# Nanobody substitutions at a strand and loop surface of a YbjN domain

The site on the YbjN domain-containing protein from Providencia posed a problem of mixed chemistry. Its strands placed nonpolar and aromatic residues close to an arginine and a glutamate, so a binder had to cover an oily surface without leaving those charges buried and unpaired. Candidate nanobodies (VHH) were each derived from the current lead and compared with it. All structures and binding effects were model predictions, and experiments might show something different.

Target sequence: MTSKIYTNENITISSLLDTYREASIDVFRASTDPDVTEMFAIKEFNVPVRVHLHANKEYITLVFIYETSTLINDEQKLRIINQINEECLLIRAYMNEDSAVLIQTDICLVGGIAESNIISTTNLFCMTISNIFNDERTGLLFA

Starting nanobody: DVQLQASGGGSVQAGGSLRLSCVASQNIQAFFSMGWYRQVPGSQRERVALIQVGRKTYAGSVEGRFTISRDNAKNSIYLQMNNLKPEDSAVYYCRALDLPPYWGQGTQVTVSS

Predicted starting complex, target first:
Amino acid sequence: MTSKIYTNENITISSLLDTYREASIDVFRASTDPDVTEMFAIKEFNVPVRVHLHANKEYITLVFIYETSTLINDEQKLRIINQINEECLLIRAYMNEDSAVLIQTDICLVGGIAESNIISTTNLFCMTISNIFNDERTGLLFA
Amino acid sequence: DVQLQASGGGSVQAGGSLRLSCVASQNIQAFFSMGWYRQVPGSQRERVALIQVGRKTYAGSVEGRFTISRDNAKNSIYLQMNNLKPEDSAVYYCRALDLPPYWGQGTQVTVSS
Repeated sequence: MTSKIYTNENITISSLLDTYREASIDVFRASTDPDVTEMFAIKEFNVPVRVHLHANKEYITLVFIYETSTLINDEQKLRIINQINEECLLIRAYMNEDSAVLIQTDICLVGGIAESNIISTTNLFCMTISNIFNDERTGLLFA
Repeated sequence: DVQLQASGGGSVQAGGSLRLSCVASQNIQAFFSMGWYRQVPGSQRERVALIQVGRKTYAGSVEGRFTISRDNAKNSIYLQMNNLKPEDSAVYYCRALDLPPYWGQGTQVTVSS
């Protein structure tokens, strides 16, 4: 059984939406404006994820952002973020100037990628964030 | 382009109540968070209330008096403000967290003694 192969030459926002919907992943566009290249919001595992098809179509980026807890200081937050990066596969986490945490992963389309890889990566990303939320130590970032 | 339209401000005596509304031009389920901030002239904007990942958080000064809520069908968030105090007087802004974040135009709340 073979999965459809996406490349940067054949992917569209519409085909990516269909891919997610056929996999029973609840997905919405943020705008009906055809000039907006961003796609949004998957609520898998109660985790909102932004899906962004870059304009050059070489990458899909999955993004989660959260305004971090006011119960811990920035040093404690950065230690947790370092732990997340140490322990989790295929993501990067960092804190921005506004003390929001960003967790991201990129999927390269150049050279081709199976549709099923996009789905599996998306599900893993959402589950990883859910696990970070629910962990006794890393969950303090979101309390 | 996302537009946030805040309304519901006004003048009220201390102890009174107001309900702020913020209507988005797009599906609010797509934002990472939505919330209310307030600003007194000469000060930085202060976080008042957030709703993110189904959780509601409040500034300590308003906890127990203010309630944030969300209605996805109306693409709106609300701030119910009870037992208002003169120190609650400010311009209230709604914010939607995205890349980049979006801000509403603000609505004035004035609480008199």

Residues were numbered sequentially along each chain, without an antibody numbering scheme. In the starting model, all three binding loops (CDR1, CDR2 and CDR3) met the target. Binder Phe32, Leu97 and Leu99 lay against target Ile65, while binder Asp98 paired with target Arg50. Target Glu67 was surrounded by the binder's framework residues Tyr37 and Arg47 and loop residues Leu50, Gln52, Arg95 and Leu97.

## Candidate 1: CDR1

The combination p.Gln26Thr/p.Ala30Tyr/p.Phe32Gln was predicted to bind far worse than the starting design. Binder Gln26 had only grazed the target, but binder Ala30 had rested on target Phe40, its backbone hydrogen-bonded to target Arg50. Binder Phe32 had covered target Arg50, Val63, Phe64 and Ile65. No reliable complex emerged, so crowding at position 30 and lost aromatic packing at position 32 remained only possible causes.

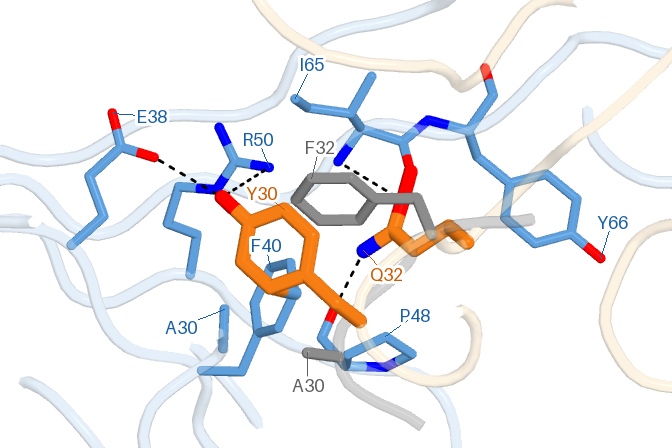
Substitutions p.Phe32Gln/p.Ala30Tyr near target Phe40, Arg50 and Ile65, with old side chains gray, new ones orange and target residues blue. Dashes in these pictures mark polar contacts in a single prediction; the text counts only contacts that most of the models share.

## Candidate 2: CDR2 and CDR3

With p.Leu50Phe/p.Leu97Val/p.Asp98Ile, the nanobody scored far below the current lead. Both binder leucines had flanked target Glu67, and binder Asp98 had formed a salt bridge with target Arg50. Isoleucine could not supply that charge, which may have contributed, but the candidate's placement was uncertain and the substitutions could not be judged separately.

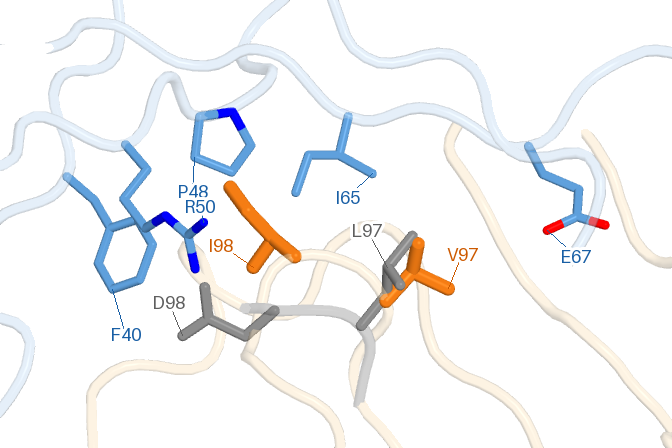
Substitutions p.Asp98Ile/p.Leu97Val with target Arg50, Ile65 and Glu67.

## Candidate 3: CDR1

The single substitution p.Gln29Asn was computed to be strongly unfavorable. Binder Gln29 had made no persistent contact, whereas the shorter asparagine lay against target Phe28. Meanwhile, binder Phe32 lost its contact with target Arg50 and gained one with target Pro48. This suggested a shift in the loop, although the contacts did not clearly explain so large a penalty.

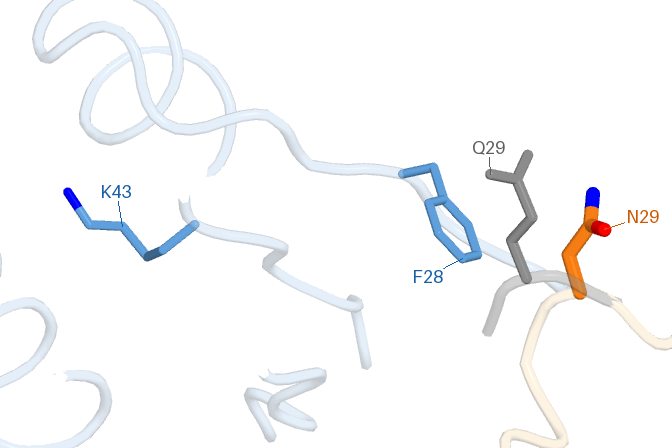
Substitution p.Gln29Asn beside target Phe28 and Lys43.

## Candidate 4: CDR1 and CDR3

Together, p.Phe32Gln/p.Leu97Ile/p.Leu99Tyr were predicted to weaken binding greatly. The original binder residues had all converged on target Ile65, and their replacements yielded no dependable binding geometry. Introducing a polar amide, a differently branched chain and a bulky phenol at once may have broken up this nonpolar cluster.

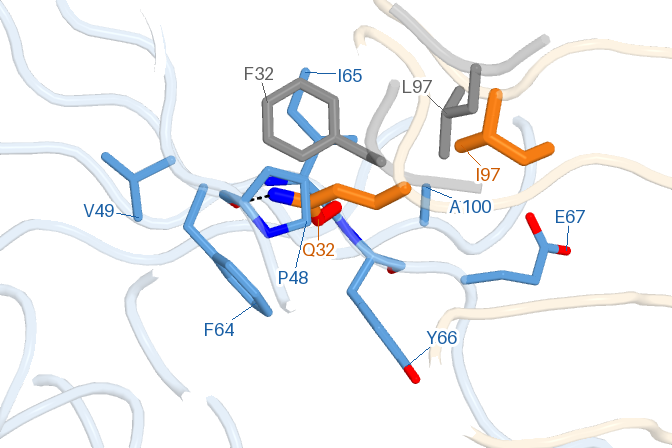
Substitutions p.Phe32Gln/p.Leu97Ile with target Phe64, Ile65 and Glu67.

## Candidate 5: CDR1, CDR2 and CDR3

The candidate carrying p.Asn27Leu/p.Arg55Met/p.Arg95Ser scored far below the current lead. Binder Asn27 had only brushed target Phe28, but binder Arg55 had hydrogen-bonded to the backbone of target Phe142, and binder Arg95 had formed a salt bridge with target Glu67. Removing both positive side chains plausibly cost those interactions, though the new complex was too uncertain to confirm this.

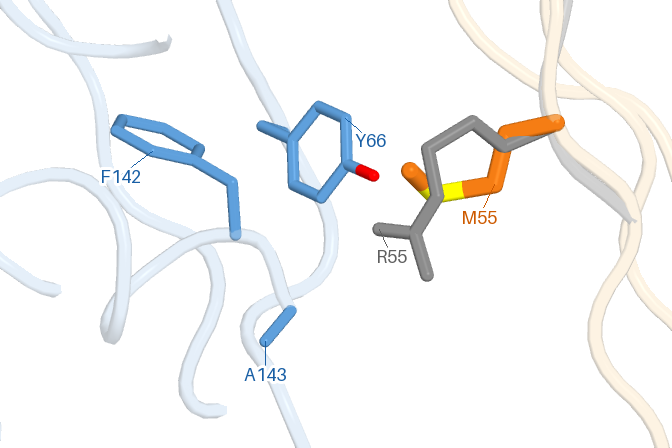
Substitution p.Arg55Met, laid onto the earlier design's pose, with target Tyr66, Phe142 and Ala143.

## Candidate 6: CDR1

On its own, p.Phe32Ile was predicted to weaken binding. The isoleucine kept contact with target Phe64 but exchanged target Arg50, Val63 and Ile65 for Val47, Pro48 and Tyr66. Binder Val53 also lost target Phe64, while binder Asn27 gained contact with target Ala30 and binder Arg55 hydrogen-bonded to the backbone of target Ala143. These gains apparently did not compensate for removing a flat ring from the strands.

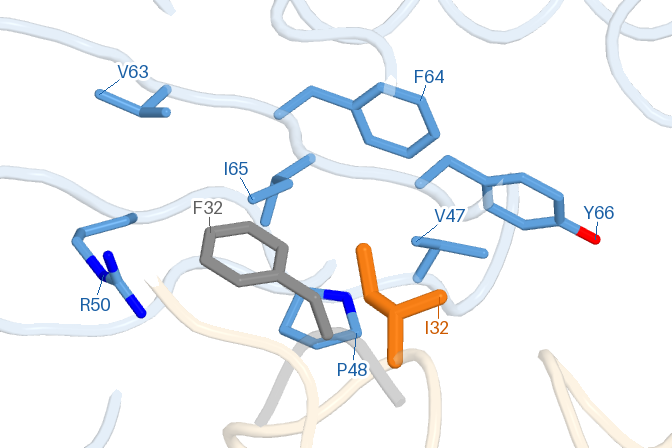
Substitution p.Phe32Ile among target Val47, Pro48, Arg50, Phe64 and Tyr66.

## Candidate 7: CDR1

A nanobody with p.Phe32Tyr was predicted to bind far worse than the current lead. Tyrosine added only a hydroxyl to the ring that had covered target Arg50 and Val63 through Ile65, yet the candidate could not be placed with confidence. The site may have offered little room for that group, or too little compensation for stripping away its water.

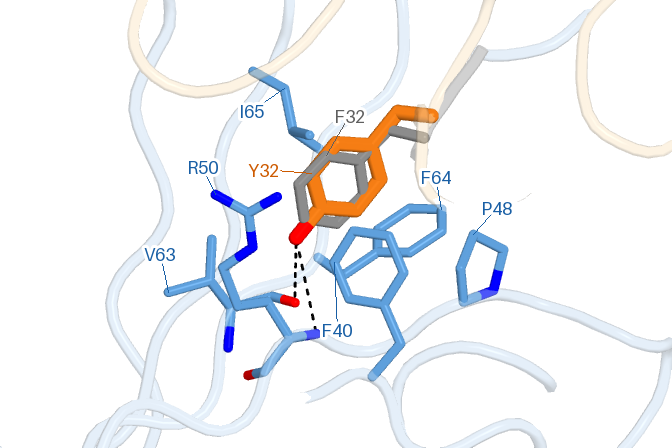
Substitution p.Phe32Tyr with target Arg50, Val63, Phe64 and Ile65.

## Candidate 8: CDR1

The substitution p.Ser33Tyr was computed to be highly unfavorable, leaving the starting design as the current lead. Binder Ser33 had made only glancing contact with target Glu67, and the tyrosine variant gave no trustworthy complex. A large ring probably fitted poorly among the binder side chains already gathered around that glutamate.

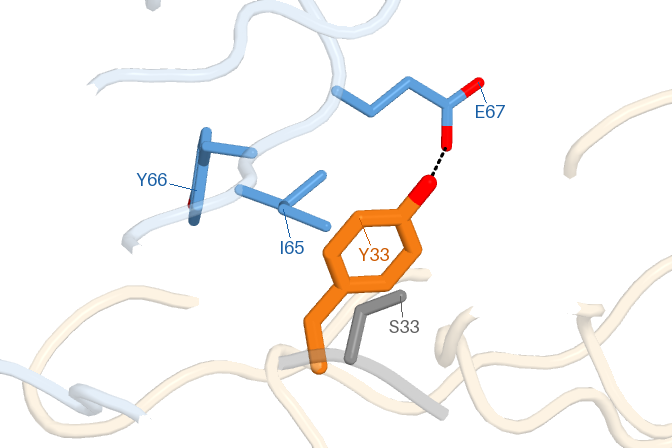
Substitution p.Ser33Tyr beside target Ile65, Tyr66 and Glu67.

## Candidate 9: CDR1 and CDR2

The combination p.Ser33Ala/p.Val53Ala/p.Lys56Thr was predicted to bind better and became the current lead. Binder Ala33 gave up the serine's marginal contact with target Glu67. Binder Ala53 stayed against target Tyr66 and Phe133 but no longer reached target Pro48 or Phe64, and position 56 had no lasting contact before or after.

The contacts did not explain the gain. Smaller side chains may have let the loops settle more comfortably, but no single substitution could be credited.

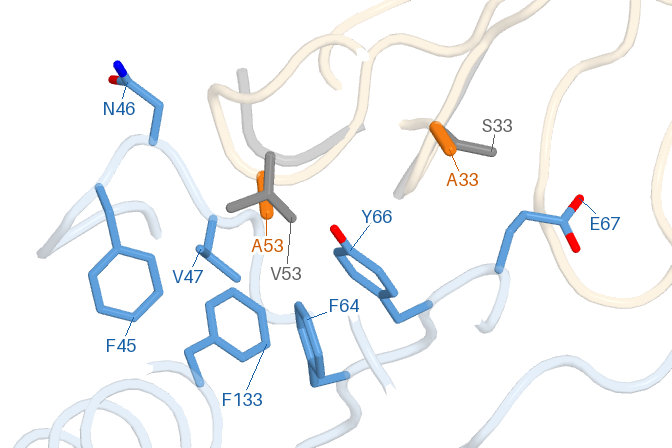
Substitutions p.Val53Ala/p.Ser33Ala with target Phe64, Tyr66, Glu67 and Phe133.

## Candidate 10: CDR3

Adding p.Arg95Lys was predicted to strengthen binding, and this candidate became the current lead, retaining the three preceding substitutions. Lysine preserved the salt bridge that arginine had made with target Glu67. Its compact ammonium group may have suited this crowded region better than the broad guanidinium, although the unchanged pairing did not itself reveal a cause.

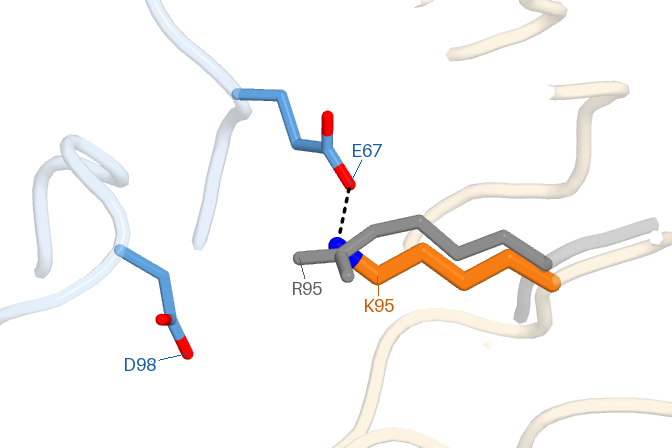
Substitution p.Arg95Lys with target Glu67 and target Asp98.

## Candidate 11: CDR1

Retested in the updated background, p.Phe32Tyr scored far below the current lead. The tyrosine lay against target Pro48, Arg50 and Ile65 and hydrogen-bonded to the backbone of target Val63, but lost contact with target Phe64. Binder Gln29 left target Phe28, which it contacted in the current lead, and binder Ala53 left target Tyr66 and Phe133. Accommodating the hydroxyl seemed to disturb packing in both CDR1 and CDR2.

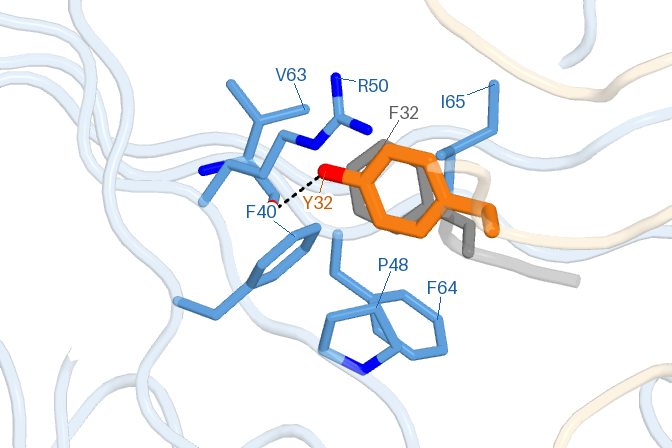
Substitution p.Phe32Tyr among target Pro48, Arg50, Val63 and Ile65.

## Candidate 12: CDR1

Binding was predicted to weaken sharply with p.Phe32Leu. No credible arrangement replaced the phenylalanine's contacts with target Arg50 and Val63 through Ile65. Taken with the isoleucine result, this implied that hydrophobicity alone was insufficient and that the ring's size and flatness mattered.

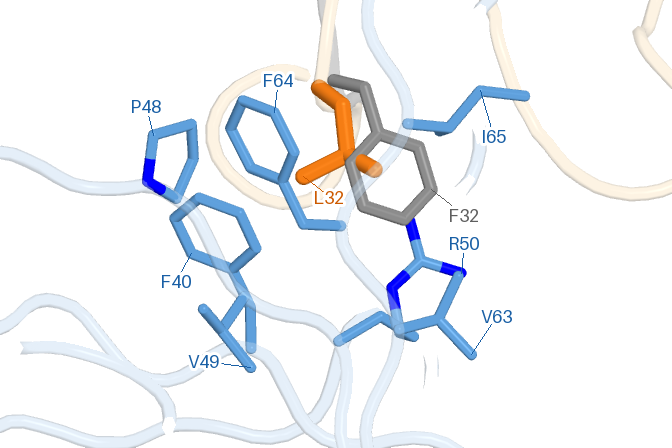
Substitution p.Phe32Leu with target Arg50, Val63, Phe64 and Ile65.

## Candidate 13: CDR1 and CDR3

The set p.Gln29Asn/p.Phe32Tyr/p.Leu99Asn was computed to be unfavorable. Binder Tyr32 contacted target Pro48, Phe64 and Ile65 and hydrogen-bonded to the backbones of target Arg50 and Val63. However, binder Asn29 only skimmed target Phe28, and binder Asn99 kept the leucine's contact with target Leu102 while losing Ile65. Binder Ala53 and Arg55 both parted from target Phe133. The hydrogen bonds may have made the penalty milder than for tyrosine alone, without offsetting the lost packing.

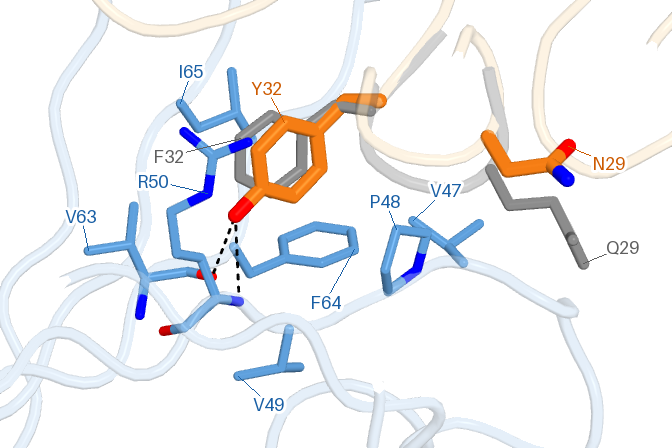
Substitutions p.Phe32Tyr/p.Gln29Asn with target Pro48, Arg50, Val63 and Phe64.

## Candidate 14: CDR1 and CDR3

With p.Gln29Arg/p.Phe32Tyr/p.Asp98Ser, the nanobody was predicted to bind far worse than the current lead. Binder Arg29 stayed on target Phe28 and added a salt bridge to target Asp26. Target Arg50, however, lost its salt bridge with binder position 98, its packing with binder position 32 and its hydrogen bond to the backbone of binder Ala30. Binder Ala53 also left target Phe133. The new ion pair was apparently a poor exchange for these interactions.

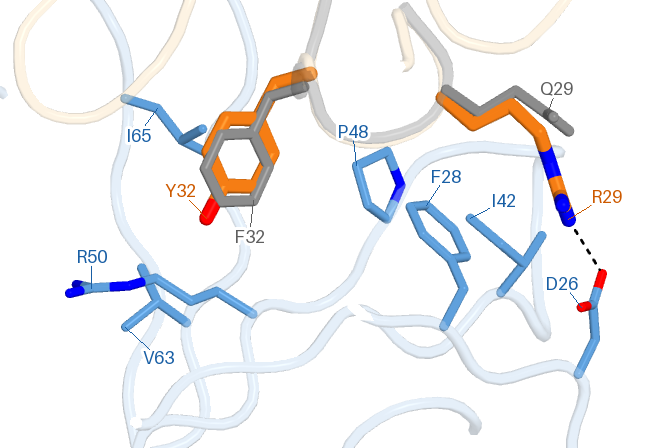
Substitutions p.Phe32Tyr/p.Gln29Arg with target Asp26, Phe28, Arg50 and Ile65.

## Candidate 15: CDR1

The p.Ala30Thr candidate scored below the current lead. Binder Ala30 had touched the target's own Ala30 and made a backbone hydrogen bond to target Arg50. Threonine kept the first contact and reached target Met39, but the hydrogen bond disappeared. Its branched side chain probably nudged the backbone out of bonding position.

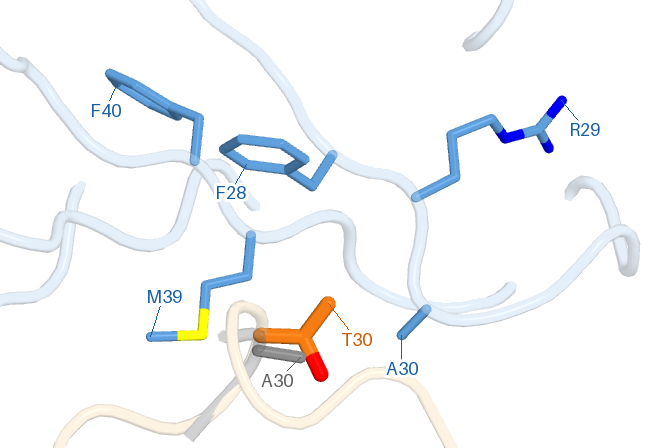
Substitution p.Ala30Thr beside target Ala30, Met39 and Phe40.

## Candidate 16: CDR1 and CDR2

In combination, p.Gln29Arg/p.Phe31Ile/p.Arg55Lys were predicted to weaken binding. Binder Arg29 again paired with target Asp26, and it lay against target Phe28 and Ile42. Binder Ile31 grazed target Pro48, whereas the phenylalanine had made no stable contact. Binder Lys55 only brushed target Tyr66 and Phe133, replacing the arginine's closer packing on Phe133. That loosening, or altered support within CDR1, may have outweighed the added salt bridge.

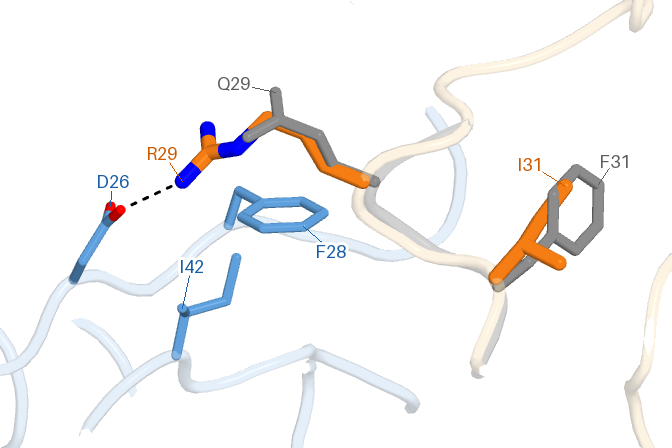
Substitutions p.Gln29Arg/p.Phe31Ile with target Asp26, Phe28 and Ile42.

## Candidate 17: CDR1 and CDR2

The substitutions p.Phe31Leu/p.Ala53Gly/p.Arg55Gly were computed to be unfavorable. Binder Leu31 lightly touched target Pro48. The glycines gave up the packing on target Tyr66 and Phe133, with binder Gly53 merely skirting target Phe45, Asn46 and Val47. Elsewhere, binder Lys95 gained a salt bridge to target Asp98, and binder Leu97 reached target Ala100. Uncovering the aromatic patch and making CDR2 more flexible plausibly cost more than these contacts returned.

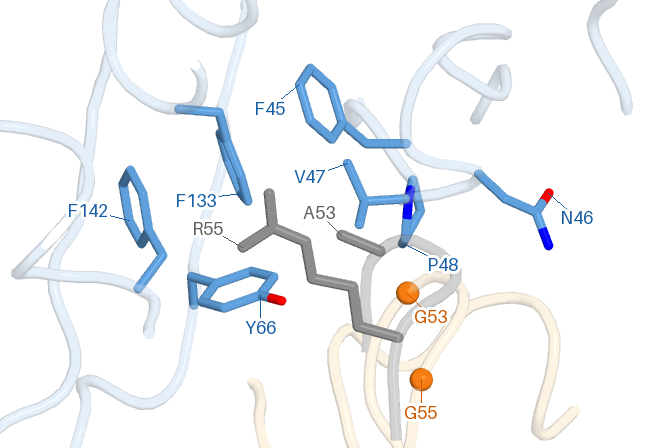
Substitutions p.Ala53Gly/p.Arg55Gly with target Phe45, Asn46, Tyr66 and Phe133.

## Candidate 18: CDR1, CDR2 and CDR3

The candidate bearing p.Phe32Ile/p.Leu50His/p.Asp98Trp scored far below the current lead. It removed the binder's ring from the target strands, its leucine from beside target Glu67 and its carboxylate from target Arg50. Any of these losses could have contributed, and the modelled complex was too uncertain to distinguish among them.

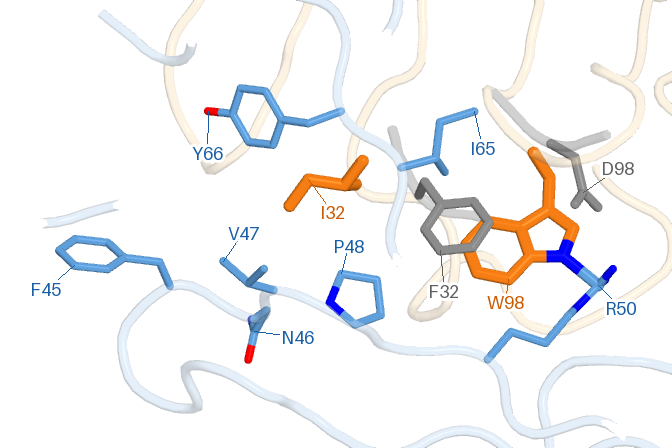
Substitutions p.Phe32Ile/p.Asp98Trp with target Pro48, Arg50, Ile65 and Tyr66.

## The resulting design and the target's preferences

Candidate 10 was the best design overall, carrying p.Ser33Ala/p.Val53Ala/p.Lys56Thr/p.Arg95Lys. It was predicted to bind better than the starting nanobody, with moderate confidence in its modelled interface.

Final nanobody: DVQLQASGGGSVQAGGSLRLSCVASQNIQAFFAMGWYRQVPGSQRERVALIQAGRTTYAGSVEGRFTISRDNAKNSIYLQMNNLKPEDSAVYYCKALDLPPYWGQGTQVTVSS

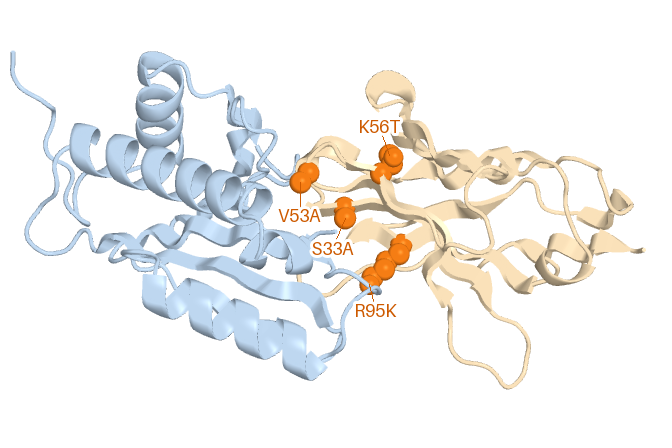
The whole final complex, with the target pale blue, the binder pale orange and side chains that differ from the start as orange spheres.

The predictions favored phenylalanine at binder position 32, lying across target Arg50, Val63, Phe64 and Ile65, with binder Leu97 and Leu99 completing the nonpolar cover of Ile65. Isoleucine, leucine and tyrosine at position 32 were each unfavorable alone.

The favored designs also gave both target charges partners. Target Arg50 paired with binder Asp98 and the backbone of binder Ala30, where alanine was preferred to threonine. Target Glu67 met binder Tyr37, Arg47 and a positive side chain at position 95, preferably lysine, with binder Leu50 and Gln52 alongside. The roles of binder Tyr37, Arg47 and Gln52 rested on modelled contacts alone, and binder Asp98 was changed only in combinations.

Alanine at binder positions 33 and 53 and threonine at 56 were favored as a group, with binder Ala53 and Arg55 covering the patch formed by target Tyr66 and Phe133. The predictions argued against bulk at binder position 33, asparagine at 29 and, less directly, glycines at 53 and 55. Above all, they favored preserving the existing packing and charge pairs over trading them for new hydrogen bonds or salt bridges elsewhere.